Nanobody variants against the iron donor protein CyaY

Target, CyaY: MDVNEFENLAQKTLEDLFEALDEAIGDVADVDFDNGILTVELDDGRQYIINKHTPNQEIWLSSPLSGAAHYAYGEAQVWTSTRGNEALKAVLAAEFKQITSRNIDLN

Starting nanobody, numbered sequentially along the chain: EVQLVESGGGVVQPGRSLRLSCAASGFDFGYYWMHWVRQAPGKGLEWIGNIWTEEFTRYNPSLKSLVTISRDDSTNTLYLQMNSLRAEDTAIYYCARNDDGNGNYREGSDSWGKGTLVTVSS

Backbone model:
């Protein structure tokens, strides 16, 4: 993937995630997107960090529930774990459902 | 097979600067928060700070003006820059891998180096 294509795609992905998460859980968590880094701070101080990593053309996740993961944009046009077949949006939706007891749609 | 090897310690005079290195091997370095921790003679462990990316670091508030943590994922190396050293900074300095993957410091991490001794003395 061209570096400019990656940058635009990652930015759009993070912006869409920010808007969806802010709408879905912004009343119970601090959702912020600044300088290419999406963060979600929970009421108990636990923090999600989702950021792009341009050298590898990946999106990186630091999750207080599942730990660290790296995602690459695959043939199905989905950000997929580099160490498995999990989709980034599915992991986030499942984890925020577990935390908030809300059905979260990030598609 | 996880290995963390600290280096760069030694005897330095007060007011000087020192950079410590931690060479990591046996794991995917970029998948982990990394910590620096120190232990002064006769004292407990003191967390210095951690790093996820070069743009996302956290520091012990009492030390943040004295230290800078950085990492180079291409060489699997973690760094601690210390400035304006004082006698109270004499300690064994450890690097540690955060095994939970969430950046929270926890004593008893499985993946610590053996440490490097820094002695600040005239």
């Amino acid at each position: 993937m061209d570096v400019n294509e990656f940058e635009n795609l990652a930015q759009k992905t993070l912006e869409d995630l920010f808007e969806a998460l802010d709408e879905a859980i912004g009343d119970v968590a601090d959702v912020d997107f600044d300088n290419g880094i999406l963060t979600v701070e929970l009421d108990d101080g636990r923090q999600y960090i989702i950021n792009k990593h341009t050298p590898n053309q990946e999106i990186w996740l630091s999750s207080p529930l599942s730990g660290a993961a790296h995602y690459a944009y695959g043939e199905a046009q989905v950000w997929t774990s580099t160490r498995g077949n999990e989709a980034l949006k599915a992991v986030l939706a499942a984890e925020f459902k577990q935390i908030t007891s809300r059905n979260i749609d990030l598609n | 097979e996880v290995q963390l090897v600290e280096s760069g310690g030694g005897v330095v005079q007060p007011g000087r600067s020192l950079r410590l290195s931690c060479a990591a091997s046996g794991f995917d370095f970029g998948y982990y928060w990394m910590h620096w921790v120190r232990q002064a003679p006769g004292k407990g462990l003191e967390w210095i700070g951690n790093i996820w990316t070069e743009e996302f670091t956290r520091y012990n508030p009492s030390l943040k003006s004295l230290v800078t943590i950085s990492r180079d994922d291409s060489t699997n190396t973690l760094y601690l820059q210390m400035n304006s050293l004082r006698a109270e900074d004499t300690a064994i300095y450890y690097c540690a891998r955060n095994d939970d993957g969430n950046g929270n410091y926890r004593e008893g991490s499985d993946s610590w180096g053996k440490g490097t001794l820094v002695t600040v003395s005239s």

All structures and binding changes described here were predicted by computation, and none was measured.

Round 1. D28Y+G30E+Y31Q+R58P weakened the modelled interaction relative to the starting design, which remained the reference. In the binder's CDR1, Asp28 had formed a salt bridge with target Arg83, while Gly30 and Tyr31 met target His70. In CDR2, Arg58 had hydrogen-bonded to target Gln47. The variant could not be placed reliably on CyaY, and no single substitution could be blamed.

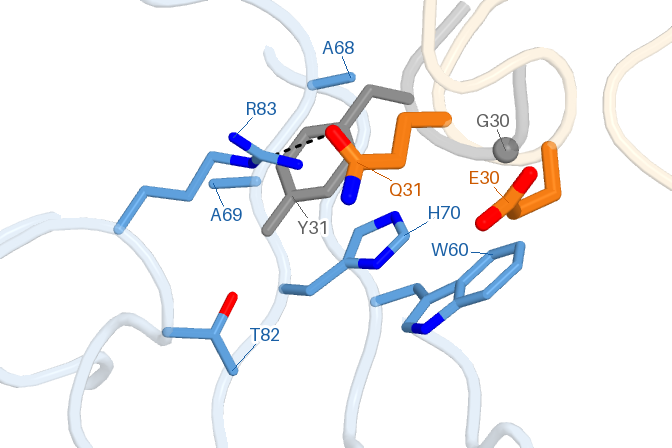
Y31Q and G30E near target His70, Thr82 and Arg83, with old side chains gray, new ones orange and target residues blue. In every panel, a dashed line is a polar contact in that particular model; the discussion ignores those that don't recur across predictions.

Round 2. N102W came out behind in the prediction. Asn102 in CDR3 had rested against target Pro64. Tryptophan often stacks well on proline, but no dependable binding mode emerged, so the indole may have been too bulky here.

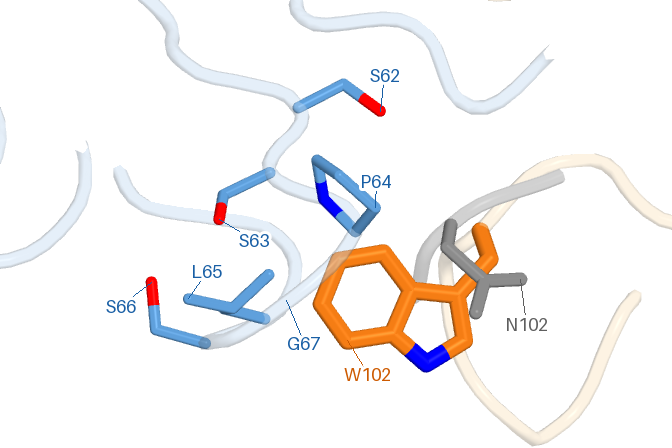
N102W beside the target loop from Ser62 to Gly67.

Round 3. G30E alone gave a predicted loss. The backbone of binder Gly30 had hydrogen-bonded to target His70, and the glutamate's contacts were uncertain. Adding a side chain may have crowded this close approach or changed the loop's shape.

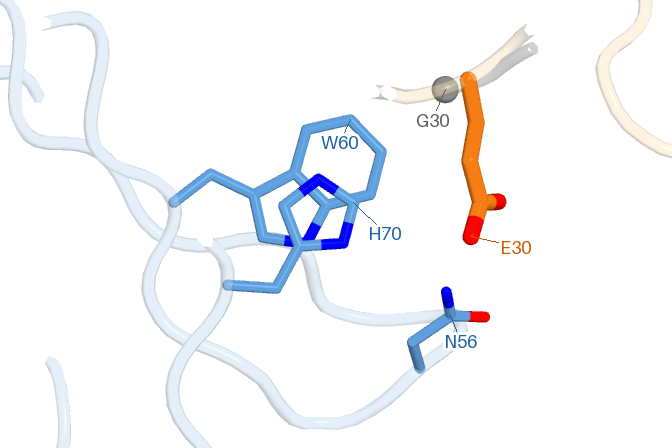
G30E with target Asn56, Trp60 and His70.

Round 4. G30E+W33V+R58S+N102S was expected to be a weaker binder. Besides repeating G30E, it shortened binder side chains that had met target Ile49 and Ser62 (Trp33), Gln47 (Arg58) and Pro64 (Asn102). The complex was poorly defined, and the effects could not be separated.

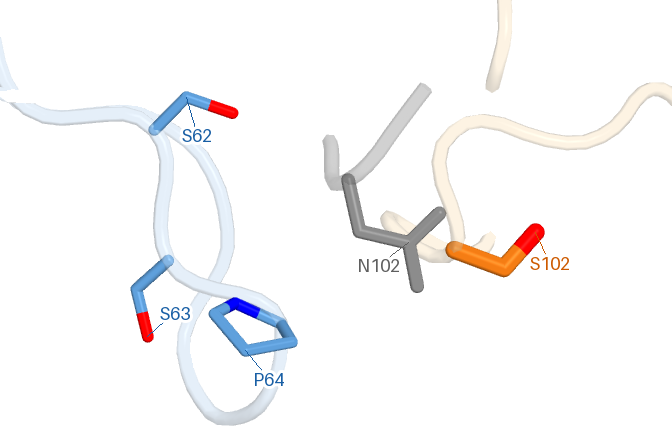
N102S near target Ser62, Ser63 and Pro64, with the variant laid onto the reference pose.

Round 5. With Y31Q alone, the modelled interaction got weaker. Binder Tyr31 had lain against target Ala69, His70 and Arg83 and hydrogen-bonded to Thr82. No trustworthy arrangement was found for the variant. Glutamine can form hydrogen bonds, but probably could not replace the ring's broad surface.

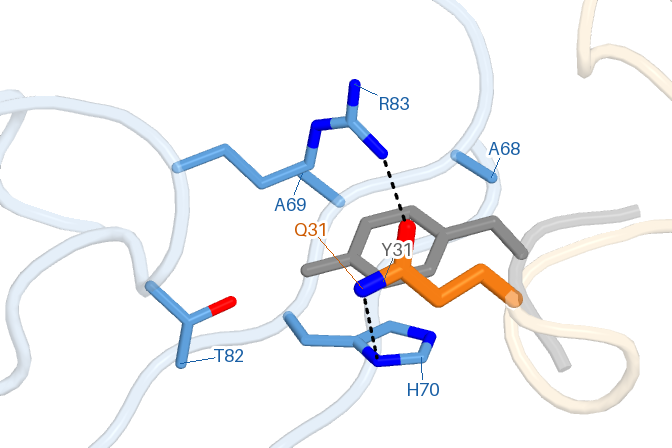
Y31Q among target Ala68, Ala69, His70, Thr82 and Arg83.

Round 6. D28P fell behind the reference in the prediction. Proline removed the charge with which binder Asp28 had paired with target Arg83, and it also restricts the backbone. Either could have mattered, since the variant's position on the target was unresolved.

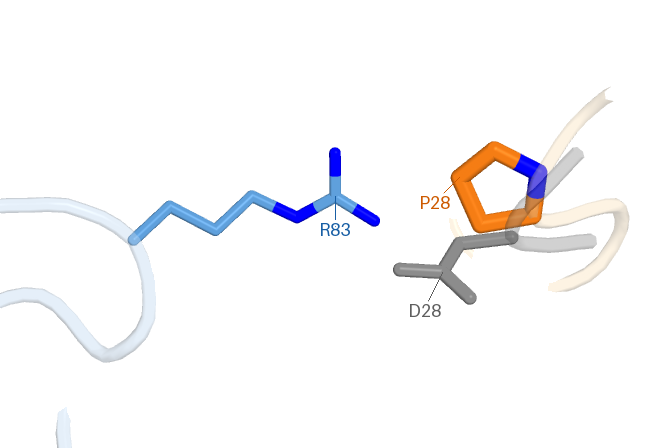
D28P beside target Arg83.

Round 7. W33R produced a predicted loss. Trp33 in CDR1 had covered target Ile49 and hydrogen-bonded to Ser62. Arginine's contacts could not be established, but a flexible, charged side chain was plausibly a poor partner for the nonpolar isoleucine.

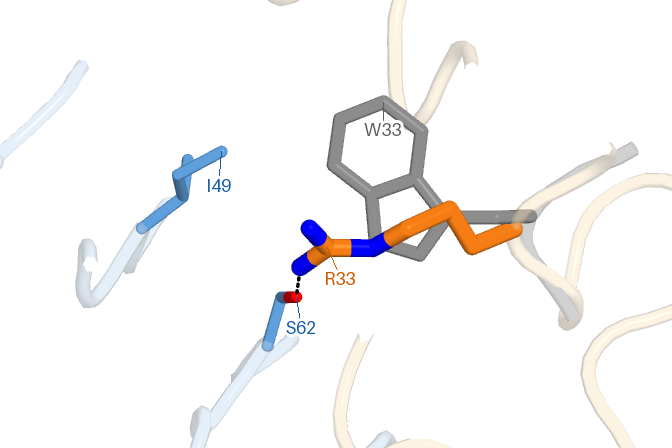
W33R with target Ile49 and Ser62.

Round 8. G30I+W52I+R58T+G101S weakened the modelled interaction. Trp52 in CDR2 had spread across target Ile49, Trp60, Leu61, Ser62 and Ala68, with a hydrogen bond to Asn51. Isoleucine offers neither that area nor a side-chain donor. This was a plausible cause, although the accompanying substitutions and an uncertain pose left it unproven.

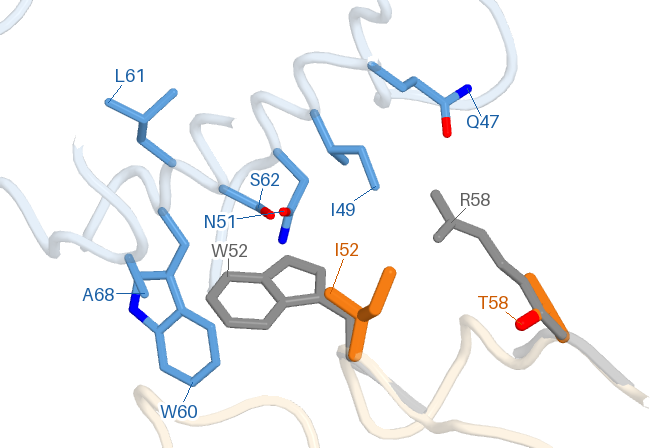
W52I and R58T near target Gln47, Ile49, Asn51 and Trp60, with the variant laid onto the reference pose.

Round 9. G30V was expected to bind more weakly. Whether the binder's backbone bond to target His70 survived was unclear, as the variant had no convincing placement. Both nonpolar valine and charged glutamate had now fared poorly, suggesting a need for glycine's small size or backbone freedom.

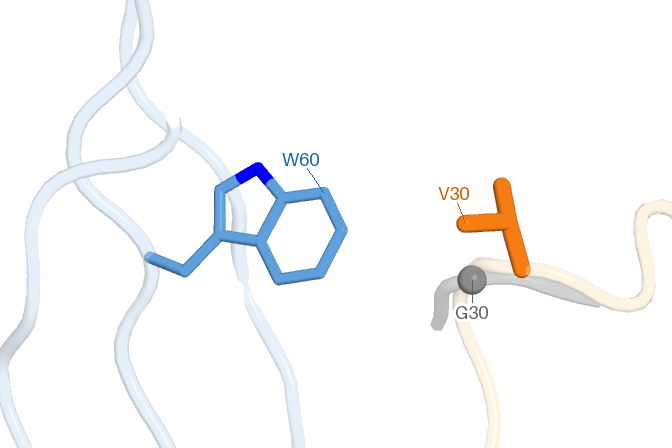
G30V beside target Trp60.

Round 10. R58K came out behind in the prediction. Lysine kept the positive charge, but lacks the reach and forked guanidinium group of binder Arg58, which had hydrogen-bonded to target Gln47. Charge alone seemed insufficient, though there was no reliable complex to inspect.

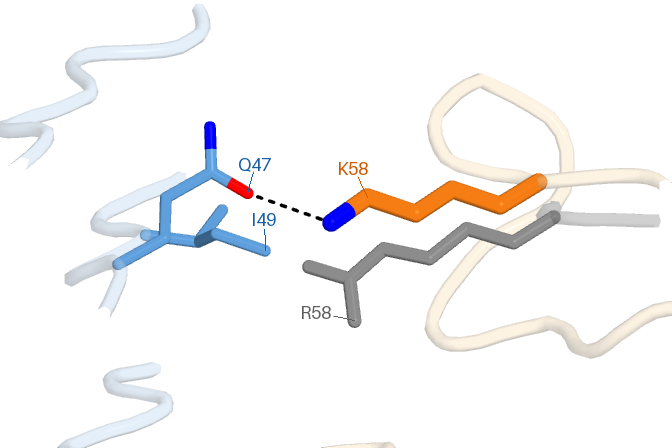
R58K with target Gln47 and Ile49.

Round 11. Y31H led to a predicted loss, and the starting design was still the reference. Histidine kept an aromatic ring, but its contacts were undetermined. Being smaller and lacking the hydroxyl, it may have failed to span target His70, Thr82 and Arg83 as binder Tyr31 had.

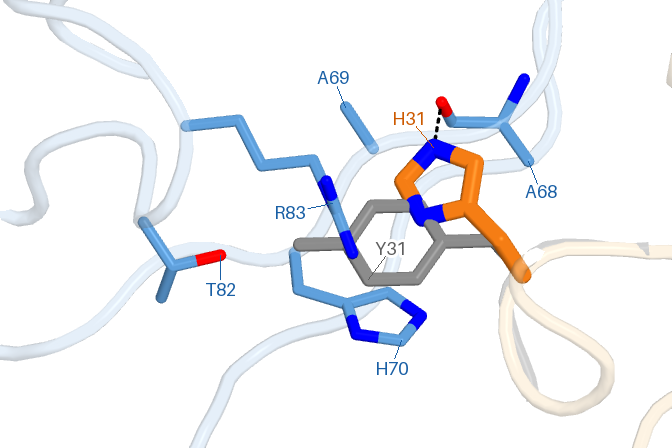
Y31H among target Ala68, Ala69, His70, Thr82 and Arg83.

Round 12. F56Y strengthened the modelled interaction. Phe56 in CDR2 had leaned on target Ile49. Tyrosine kept that contact, reached target Ile37 and Thr39, and hydrogen-bonded to Gln47. Elsewhere, binder Tyr31 gained contact with target Ala68. The added hydroxyl probably anchored the ring on these strands, where polar and nonpolar side chains sit together. This variant became the reference.

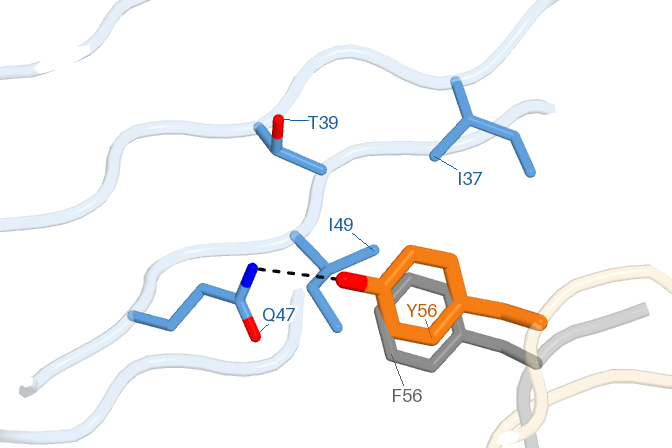
F56Y with target Ile37, Thr39, Gln47 and Ile49.

Round 13. G101V brought a predicted gain. Gly101 in CDR3 had made a backbone hydrogen bond to target Ser62, whereas valine settled against target Pro64 and Gly67. Nonpolar contact with this loop apparently outweighed the lost bond. G101V joined F56Y in the reference.

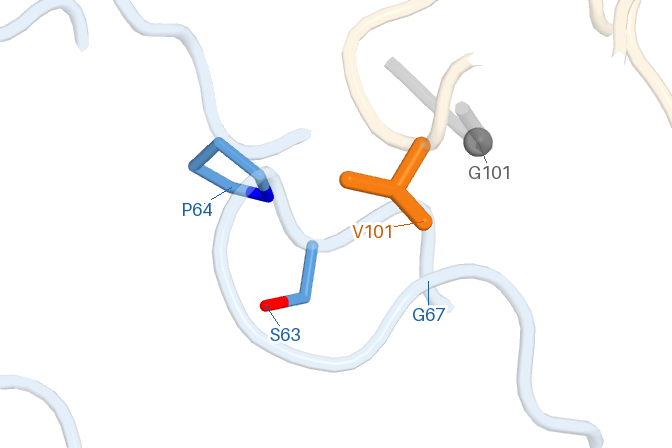
G101V beside target Ser63, Pro64 and Gly67.

Round 14. Y31F+E55D+Y56N+N102V came out far behind in the prediction. The binder lost the Tyr31 hydroxyl, at a position that had hydrogen-bonded to target His70 and Thr82, and the Tyr56 ring that had covered target Ile37 and Ile49. Binder Glu55 had also touched Ile37, while Asn102 had met target Pro64 and bonded to the Gln47 backbone. No credible pose remained, perhaps because all three binding loops were disturbed together.

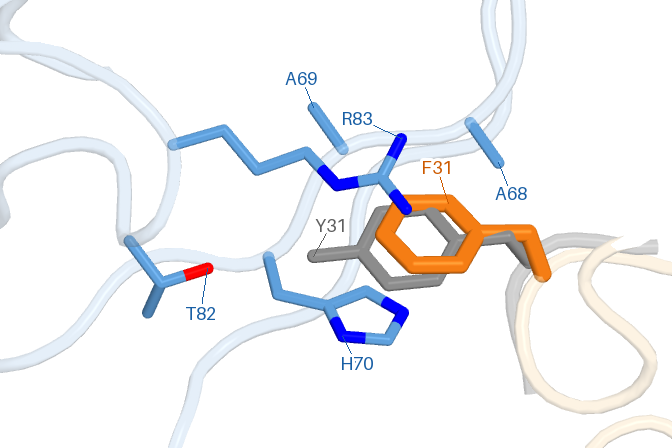
Y31F among target Ala68, Ala69, His70, Thr82 and Arg83.

Round 15. G30S+W52F+Y56F+V101G was expected to be a much weaker binder. It reversed both retained substitutions, added a side chain at binder position 30, and removed the Trp52 indole that had hydrogen-bonded to target Asn51. The new contacts could not be assigned. The reversals probably contributed, so the cost of W52F or G30S alone remained unknown.

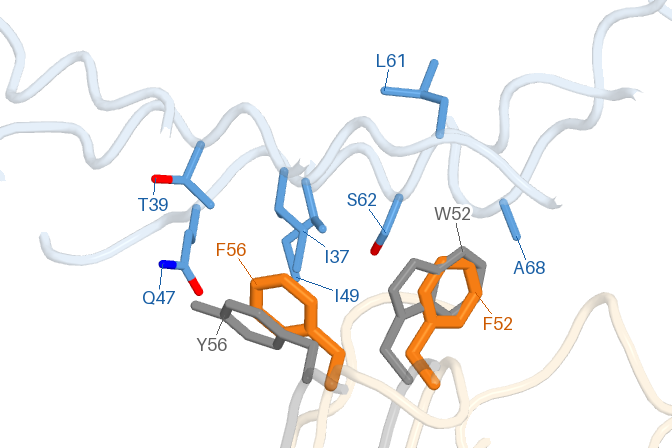
W52F and Y56F near target Ile37, Gln47, Ile49, Leu61 and Ser62.

Round 16. With S109L, the modelled interaction got weaker, and the round 13 design stayed the reference. Neither serine nor leucine at this CDR3 position touched the target consistently, so the contacts did not explain the result.

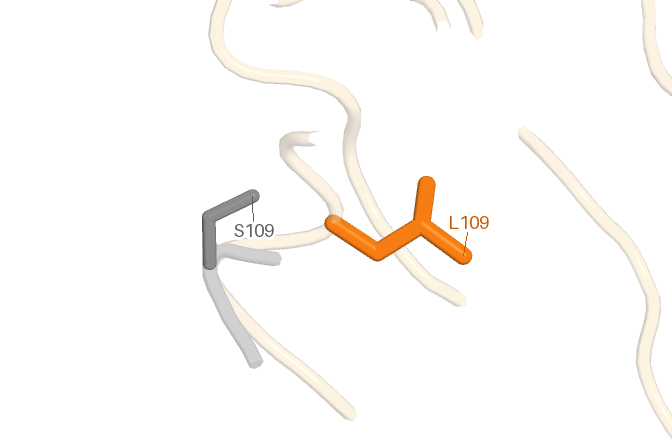
S109L, with the old binder laid onto the new pose and no target residue near enough to draw.

Round 17. E54P+E55G+D100Q+S109I came out ahead in the prediction and was kept. Binder Glu55 had rested on target Ile37, which Pro54 and Gly55 now only grazed. Binder Gln100 brushed target Gly67 and Ala68, where aspartate had made no lasting contact, and position 109 still made none. Binder Thr53 gained packing and a hydrogen bond with target Asn51, while Val101 and Asn102 lost their packing against target Pro64. Proline and glycine may have reshaped CDR2 to bring Thr53 closer, and removing three acidic side chains may have suited this acidic target. Neither explanation was isolated.

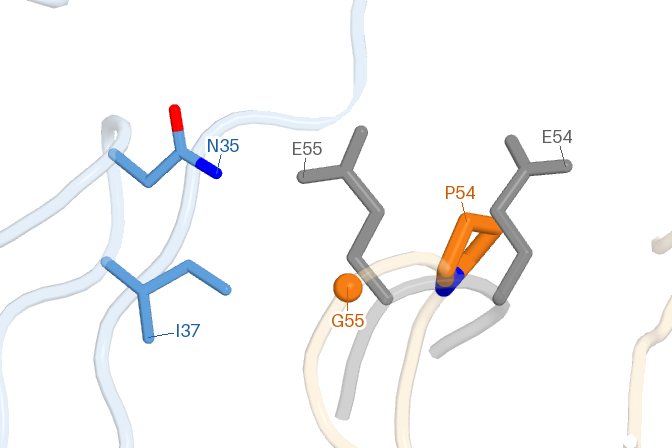
E55G and E54P near target Asn35 and Ile37.

The best design overall came from round 17 and carried E54P+E55G+F56Y+D100Q+G101V+S109I. It came out far ahead of the start in the prediction, with moderate confidence in its modelled interface.

Final sequence: EVQLVESGGGVVQPGRSLRLSCAASGFDFGYYWMHWVRQAPGKGLEWIGNIWTPGYTRYNPSLKSLVTISRDDSTNTLYLQMNSLRAEDTAIYYCARNDQVNGNYREGIDSWGKGTLVTVSS

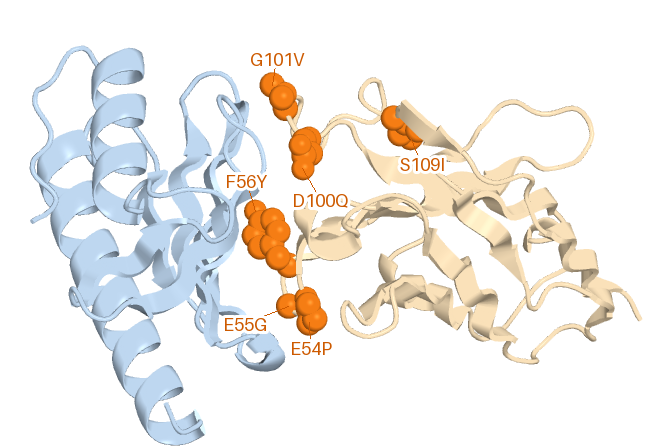
The whole final complex, with the target pale blue, the binder pale orange and side chains that differ from the start as orange spheres.

Against CyaY, the predictions favored aromatic binder residues that both packed and formed hydrogen bonds. Trp33, Trp52 and Tyr56 gathered around target Ile49, bonding to target Ser62, Asn51 and Gln47 respectively, while binder Tyr31 lay against target His70 and Arg83. Around them, the preferred binder had acidic Asp28 facing target Arg83, glycine at 30 for the backbone bond to target His70, and Arg58 reaching target Gln47. Binder Thr53 also met target Asn51, and framework Asp73 rested against target His53 and Trp60. Valine was favored over glycine at binder position 101, although its contact with target Pro64 did not persist, and the round 17 substitutions were supported only as a group. The predictions argued against adding a side chain at binder position 30, placing proline at 28 or tryptophan at 102, and replacing Tyr31, Trp33 or Arg58, where even histidine at 31 and lysine at 58 fell short.